Client: The target is a DinB-like domain-containing protein from Flavobacteriales, with this sequence: MTAELSYSFEVLGVTRNNVLNLLDELSYEQLIKVPEGFNNSILWNAVHNLTVQQLLCYRLSDLELSVDEKFIDPFKKGTTGKEVISEELIAEFKQVYITSIAQLREDYKMGLFKTFQEYTTSYNITLKSVEEVINFNNTHEGLHFGYMMALKKLVI

The starting minibinder is: NKPTKKETKEIEKQIKILQGQIEELRKIKKIYSDKYDENKKINKKLAEFYDKKRLSAQLQARELEYAIARLRALL

Predicted structure:
Amino acid sequence: MTAELSYSFEVLGVTRNNVLNLLDELSYEQLIKVPEGFNNSILWNAVHNLTVQQLLCYRLSDLELSVDEKFIDPFKKGTTGKEVISEELIAEFKQVYITSIAQLREDYKMGLFKTFQEYTTSYNITLKSVEEVINFNNTHEGLHFGYMMALKKLVI
Amino acid sequence: NKPTKKETKEIEKQIKILQGQIEELRKIKKIYSDKYDENKKINKKLAEFYDKKRLSAQLQARELEYAIARLRALL
């Protein structure tokens, strides 16, 4: 594993830990609230980061996801997650959110990622490998973390 | 240690068999995913049953993906 890729994993870990700290500060009602003028909740943005990371890393590599697909379809772009959100789901999510990083690192070291379907994101960057995904994903999760911090001001 | 030509051909044949099994598990996963969607607002117990079957198929396919990765490491 290159030093650049190792650093990308470190950044992902720090970003997700900062997200977990934010979630831990808020009540269930604050986490699921969709403020006026917004399309989604703080919780949706947190789960959406896992959703996108899984789709970009595993699905584009023609691999099964490393997490339960219940965290995927309800949290894709254009969804709200309302029909599946519960305190039990949130508790499970918090565990999977961290363990999926270790799983991604292990899967990469095992050579699981062999093929990749080229994909141009809505951010208008083209991804050509899982290594590029891991790098770019930090920008994407950082954007959603910034959005969550703004939402927090509207629910506290 | 590099495998012989015969060993390489046998390993590649095994990988192809496992890939076929993964395809079948993906078909099974799709069936249960569709059944989950059909029932999630009508019968929660039945939907949960199909959801667990979908997850089981997913986990089985992941184990075969690891088996393929281990075989490729021999090449």

Consultant: Every structure and binding effect here is a model prediction, and none is an experimental measurement.

Client: The first mutant is R26Q. In the binder's first helix, R26 forms salt bridges with target D62 and E64 and a hydrogen bond to the D62 backbone. Does binding go down?

Consultant: Yes, predicted binding falls steeply, and the model cannot place the mutant reliably. Glutamine can donate hydrogen bonds, but it is shorter and uncharged, so it probably cannot hold this acidic target loop as arginine does. The starting design remains the reference, against which mutants are compared.

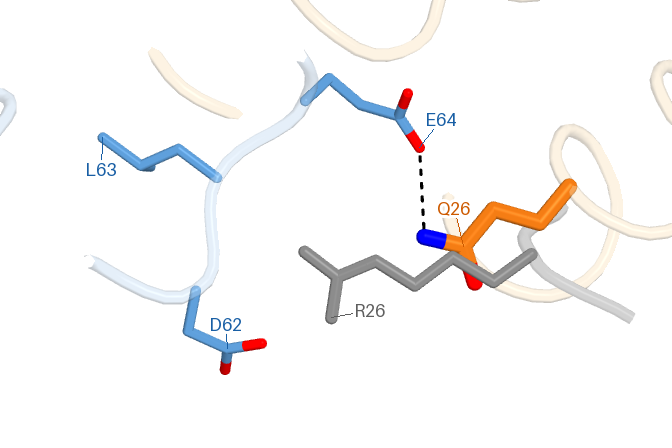
R26Q beside target D62, L63 and E64, with the old side chain gray, the new one orange and the target's residues blue. Here and below, any dashes link polar atoms that lie close in one sampled model; the discussion ignores those that don't recur across predictions.

Client: Binder I22, also in the first helix, has no consistent contact with the target. Comment on whether I22V favours or disfavours binding.

Consultant: It strongly disfavours binding in the prediction. Valine makes no lasting target contact either, so the contacts do not explain this. Losing a methyl group might loosen the binder's own packing, but that is conjecture.

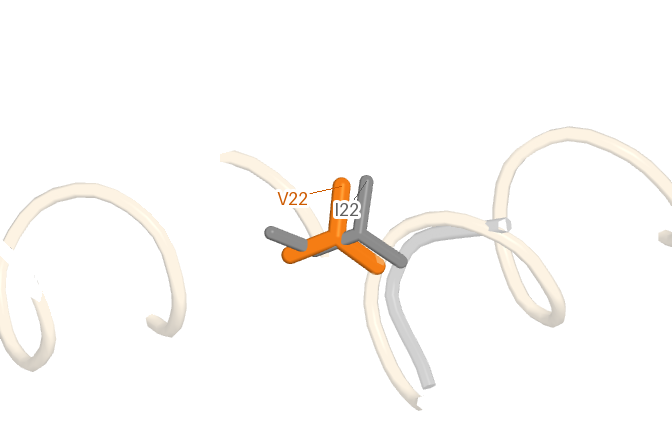
I22V, with no target residue near enough to be drawn.

Client: In the binder's second helix, Y66 hydrogen-bonds to target Q103 and D107 and rests against M110 and L112. Is Y66N likely to be harmful?

Consultant: Yes, it is predicted to be very harmful, and no dependable binding arrangement emerges. Tyrosine offers a ring to the nonpolar residues and a hydroxyl to the polar ones. Asparagine probably lacks both the surface and the reach to serve the two groups.

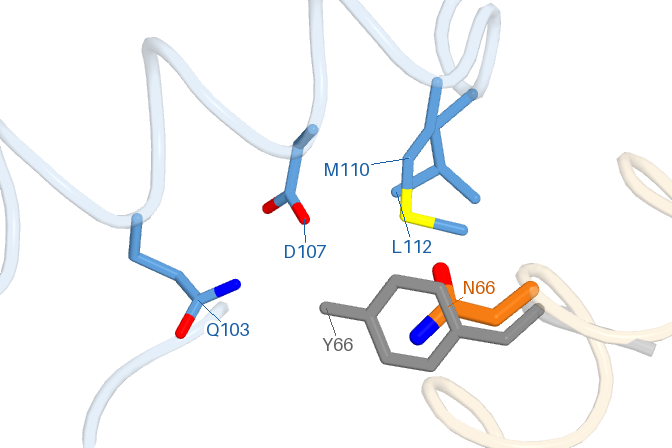
Y66N overlaid on the reference pose, with target Q103, D107, M110 and L112.

Client: Binder A61, in the same helix, lies against target E64. What is the expected affinity change for A61L?

Consultant: A large predicted decrease, with the binder's position left uncertain. Alanine lets a helix approach its partner closely. Leucine probably crowds E64, which several other binder residues also contact.

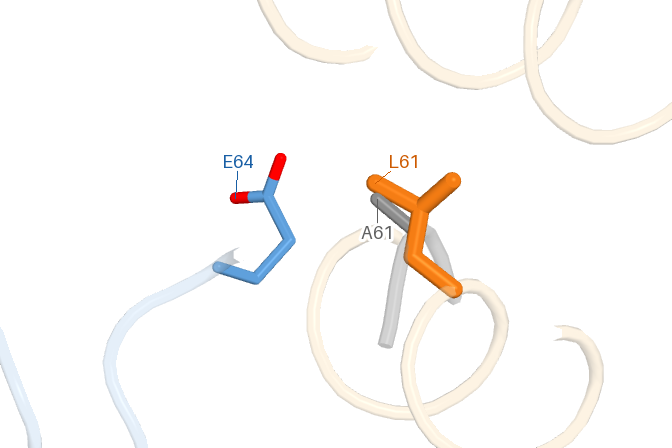
A61L next to target E64.

Client: Next along, binder R62 forms a salt bridge with target D107, touches S66 and hydrogen-bonds to the E64 backbone. Should R62W be considered a downgrade from the reference?

Consultant: Yes, a severe predicted downgrade, without a trustworthy model of the complex. Arginine appears to link the target's loop to the helix carrying D107. Tryptophan has no charge for that salt bridge, and its rigid rings may fit the space poorly.

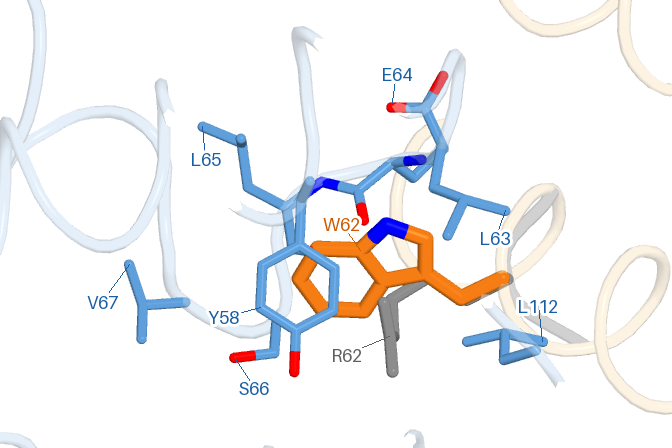
R62W overlaid on the reference pose, with target Y58, L63, E64, L65, S66, V67 and L112.

Client: Binder K29, in the first helix, forms salt bridges with target E64 and E69, while D51, in the second, sits near the like-charged target D68. Should K29E+D51F go into the affinity-maturation round?

Consultant: No, it is predicted to undermine binding badly, and the model settles on no clear placement. K29E would put a negative charge beside two glutamates, which could outweigh any relief from removing D51. Because the substitutions come together, their effects cannot be separated.

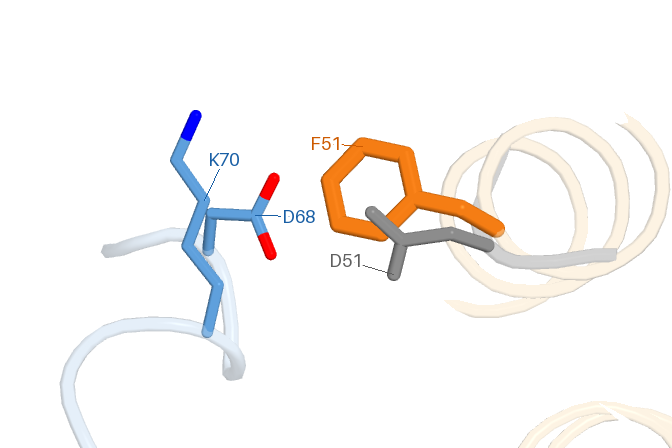
D51F overlaid on the reference pose, with target D68 and K70.

Client: K45E+R72N changes both ends of the binder's second helix. K45 has no regular partner on the target, and R72 leans against target K114. Does binding go down?

Consultant: No, predicted binding goes up, and this mutant becomes the reference. N72 still touches K114, and E45 has no regular partner either. Removing a positive charge near a lysine may help, as may making the binder less positive overall, but neither substitution can be credited individually.

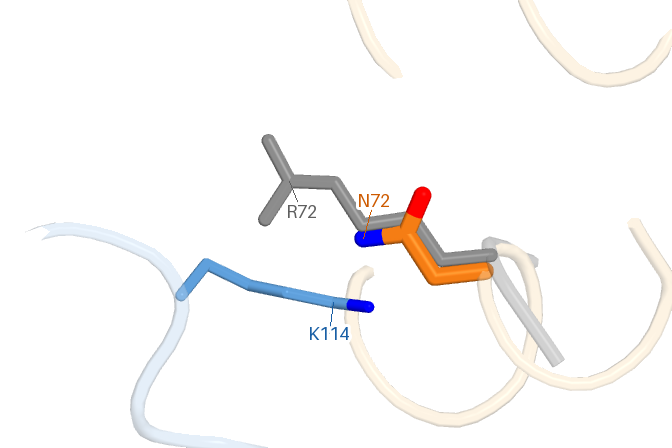
R72N next to target K114.

Client: Binder E65, in the second helix, touches target L63 and E64 and hydrogen-bonds to the E64 backbone, with its negative charge close to that of E64. Comment on whether E65H favours or disfavours binding.

Consultant: It does neither to any clear extent in the prediction, so the reference stays. H65 touches target L63 and L112 and hydrogen-bonds to E64. Binder R26, Q58 and R62 gain packing against E64, but K29 loses its salt bridge to it. Those gains and the removal of a like charge may be offset by that loss.

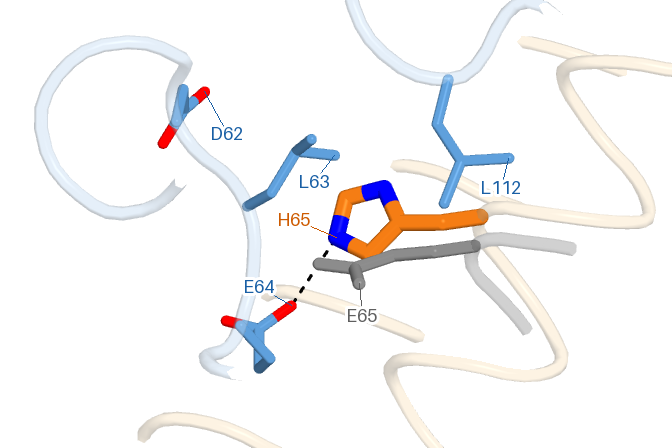
E65H with target D62, L63, E64 and L112.

Client: E65D shortens that same glutamate, which lies against target L63 and E64, by one carbon. Is it likely to be harmful?

Consultant: No, it is predicted to be beneficial, and the reference now carries K45E+E65D+R72N. D65 keeps the L63 contact and the hydrogen bond to the E64 backbone, but no longer presses on E64 or brings the two charges close. Binder N72 also loses its contact with target K114. The likely advantage is easing repulsion while preserving the backbone bond and the neighbouring salt bridges, a combination histidine does not achieve.

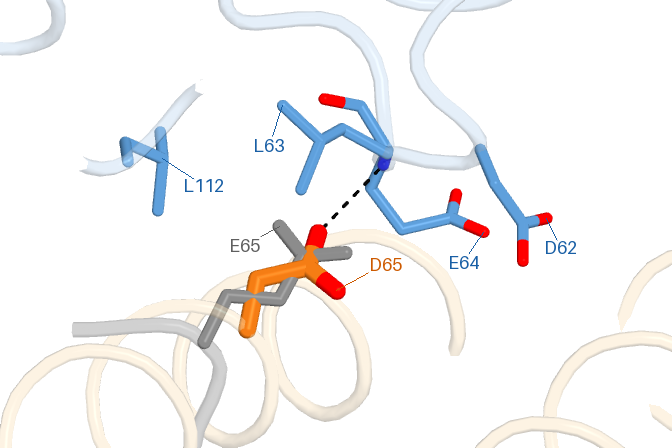
E65D with target D62, L63, E64 and L112.

Client: In this reference, binder R62 touches target S66 and pairs with D107. Y66 hydrogen-bonds to Q103 and D107 and lies against D107, M110 and L112. What is the expected affinity change for R62K+Y66E?

Consultant: A large decrease is expected, and the docking becomes unreliable. Lysine keeps the charge at 62 but has less reach, while glutamate at 66 removes the ring and would put an acid near D107. Either could be responsible.

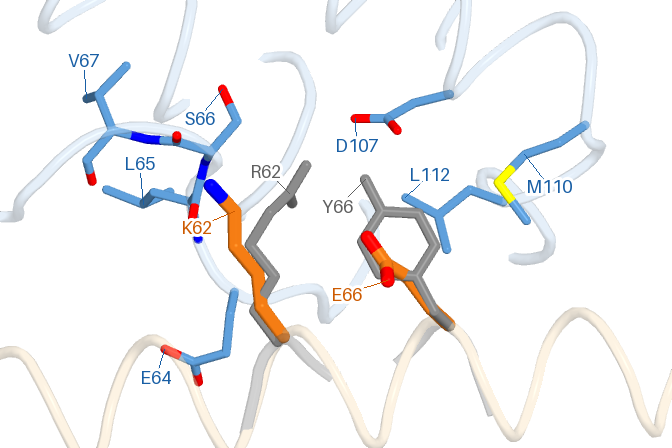
R62K+Y66E overlaid on the reference pose, with target E64, L65, S66, V67, D107, M110 and L112.

Client: R26H+R62Y replaces the binder arginine that pairs with target D62 and E64, and the one that pairs with D107. Is this mutant a downgrade?

Consultant: Yes, a major one by prediction, with no convincing bound arrangement. Histidine is mostly neutral and tyrosine is uncharged, so the salt bridges at both positions are probably lost. That fits the single substitutions R26Q and R62W, though it does not show which change matters more here.

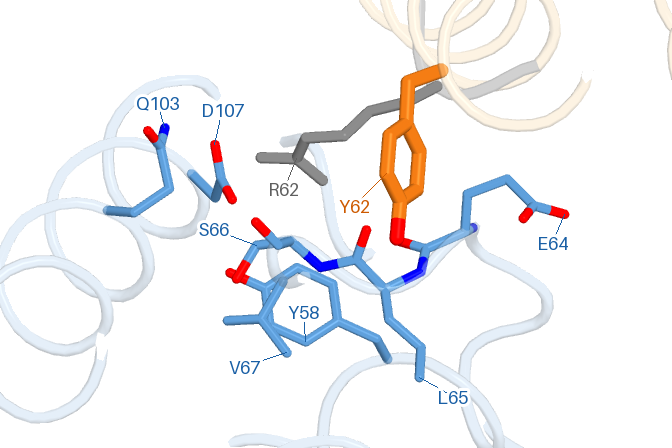
R62Y overlaid on the reference pose, with target Y58, E64, L65, S66, V67, Q103 and D107.

Client: Binder Q58, in the second helix, hydrogen-bonds to the backbone of target L65, V67 and E69 and also rests on E69. Y66 spans target Q103, D107, M110 and L112. Should Q58R+Y66R go into the maturation round?

Consultant: No, it is predicted to weaken binding, though less drastically than the other setbacks so far. R58 keeps the backbone bonds to L65 and V67 and touches E64 and V67, but loses E69. R66 forms a salt bridge with D107 and still touches M110, but gives up Q103 and L112.

Elsewhere, binder R62 gains contact with target E64 and Q103, while R26 loses its salt bridge to E64 and L55 loses contact with D68. Extra positive charge apparently does not make up for the altered fit, although neither substitution is isolated.

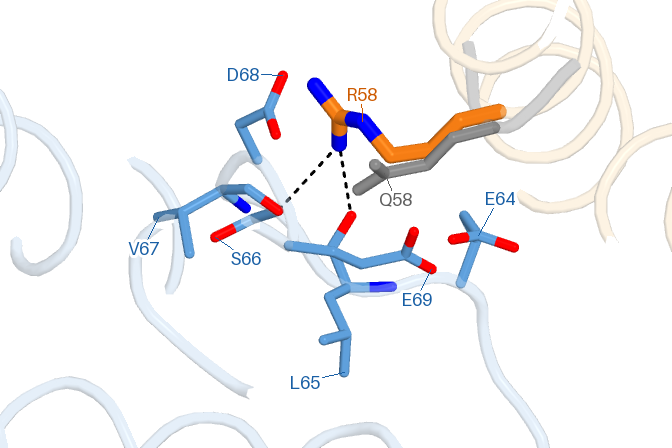
Q58R with target E64, L65, S66, V67, D68 and E69.

Client: K29L+K40N removes two lysines from the binder's first helix. K29 pairs with target E64 and E69 and lies against E69, whereas K40 only grazes E83. Does binding go down?

Consultant: Yes, predicted binding drops sharply, and the model gives no secure placement. Leucine can mimic lysine's hydrocarbon stem but cannot form salt bridges. That makes K29L the likelier cause, though K40N may contribute.

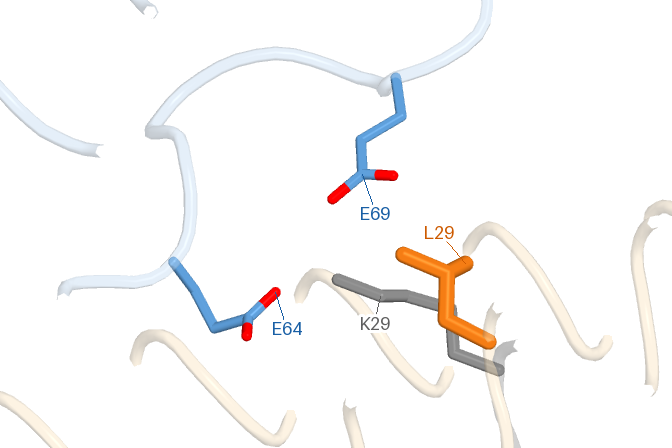
K29L overlaid on the reference pose, with target E64 and E69.

Client: Y66W keeps an aromatic ring where the binder's tyrosine meets target Q103, D107, M110 and L112. Comment on whether it favours or disfavours binding.

Consultant: It heavily disfavours binding in the prediction, leaving the complex poorly defined. Tryptophan is bulkier and carries its hydrogen-bond donor in a different place. Together with the other substitutions at 66, this suggests that the site needs tyrosine's particular shape and hydroxyl position.

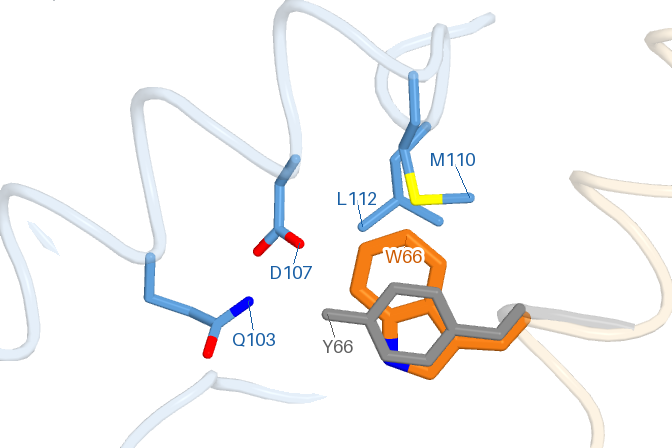
Y66W overlaid on the reference pose, with target Q103, D107, M110 and L112.

Client: K29Y changes only the binder lysine that pairs with target E64 and E69. Is it likely to be harmful?

Consultant: Yes, severe harm is predicted, and the binder's placement is again doubtful. Tyrosine could hydrogen-bond to a glutamate but cannot balance its charge. This substitution stands alone, which strengthens the inference that the mutants containing K29E and K29L also suffer from losing the positive charge.

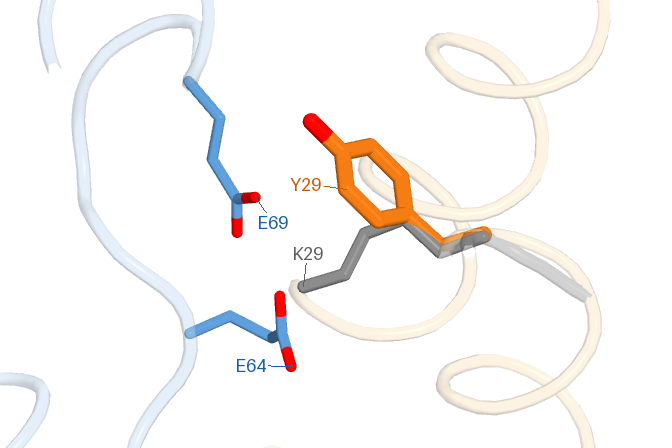
K29Y overlaid on the reference pose, with target E64 and E69.

Client: R26K keeps the charge where the binder's arginine pairs with target D62 and E64 and bonds to the D62 backbone. What is the expected affinity change?

Consultant: A large predicted decrease. K26 keeps the salt bridge with D62 but loses both the E64 bridge and the backbone hydrogen bond, while binder N72 regains contact with target K114. Charge alone seems insufficient here: arginine's broad guanidinium group can engage several partners at once, which lysine's single amino group does less readily.

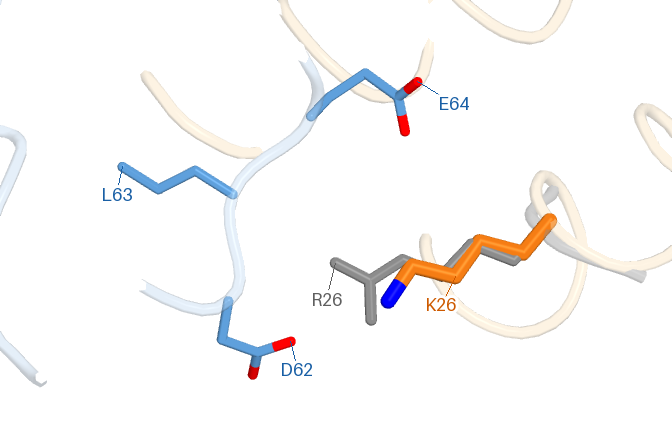
R26K with target D62, L63 and E64.

Client: Which design comes out best overall?

Consultant: The one carrying K45E+E65D+R72N, which is predicted to bind better than the start and has a confidently modelled interface. Its sequence is: NKPTKKETKEIEKQIKILQGQIEELRKIKKIYSDKYDENKKINKELAEFYDKKRLSAQLQARELDYAIARLNALL

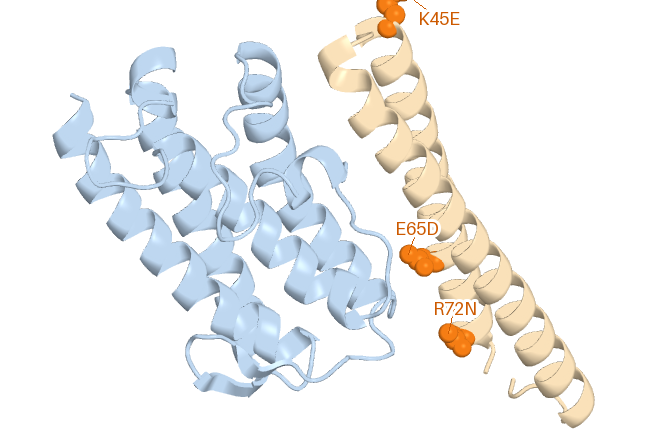
The whole final complex, with the target pale blue, the binder pale orange and the side chains that differ from the start as orange spheres.

Client: What does this target want from a binder?

Consultant: The predictions favour positive side chains placed precisely against its acidic residues: binder R26 for target D62 and E64, K29 for E64 and E69, and R62 for D107. They favour tyrosine at 66, joining polar Q103 and D107 to nonpolar M110 and L112. Binder Q58 bonds to the target's backbone, and in the final model R54 and L55 contact target D68 while A69 touches L112.

Near target E64, short side chains fare best, with alanine at 61 and aspartate at 65. Away from the main contacts, the predictions favour keeping I22 and taking K45E+R72N as a pair. They argue against removing the key positive charges, adding bulk at 61, or assuming that similar residues are interchangeable, since even R26K and Y66W bring large predicted losses.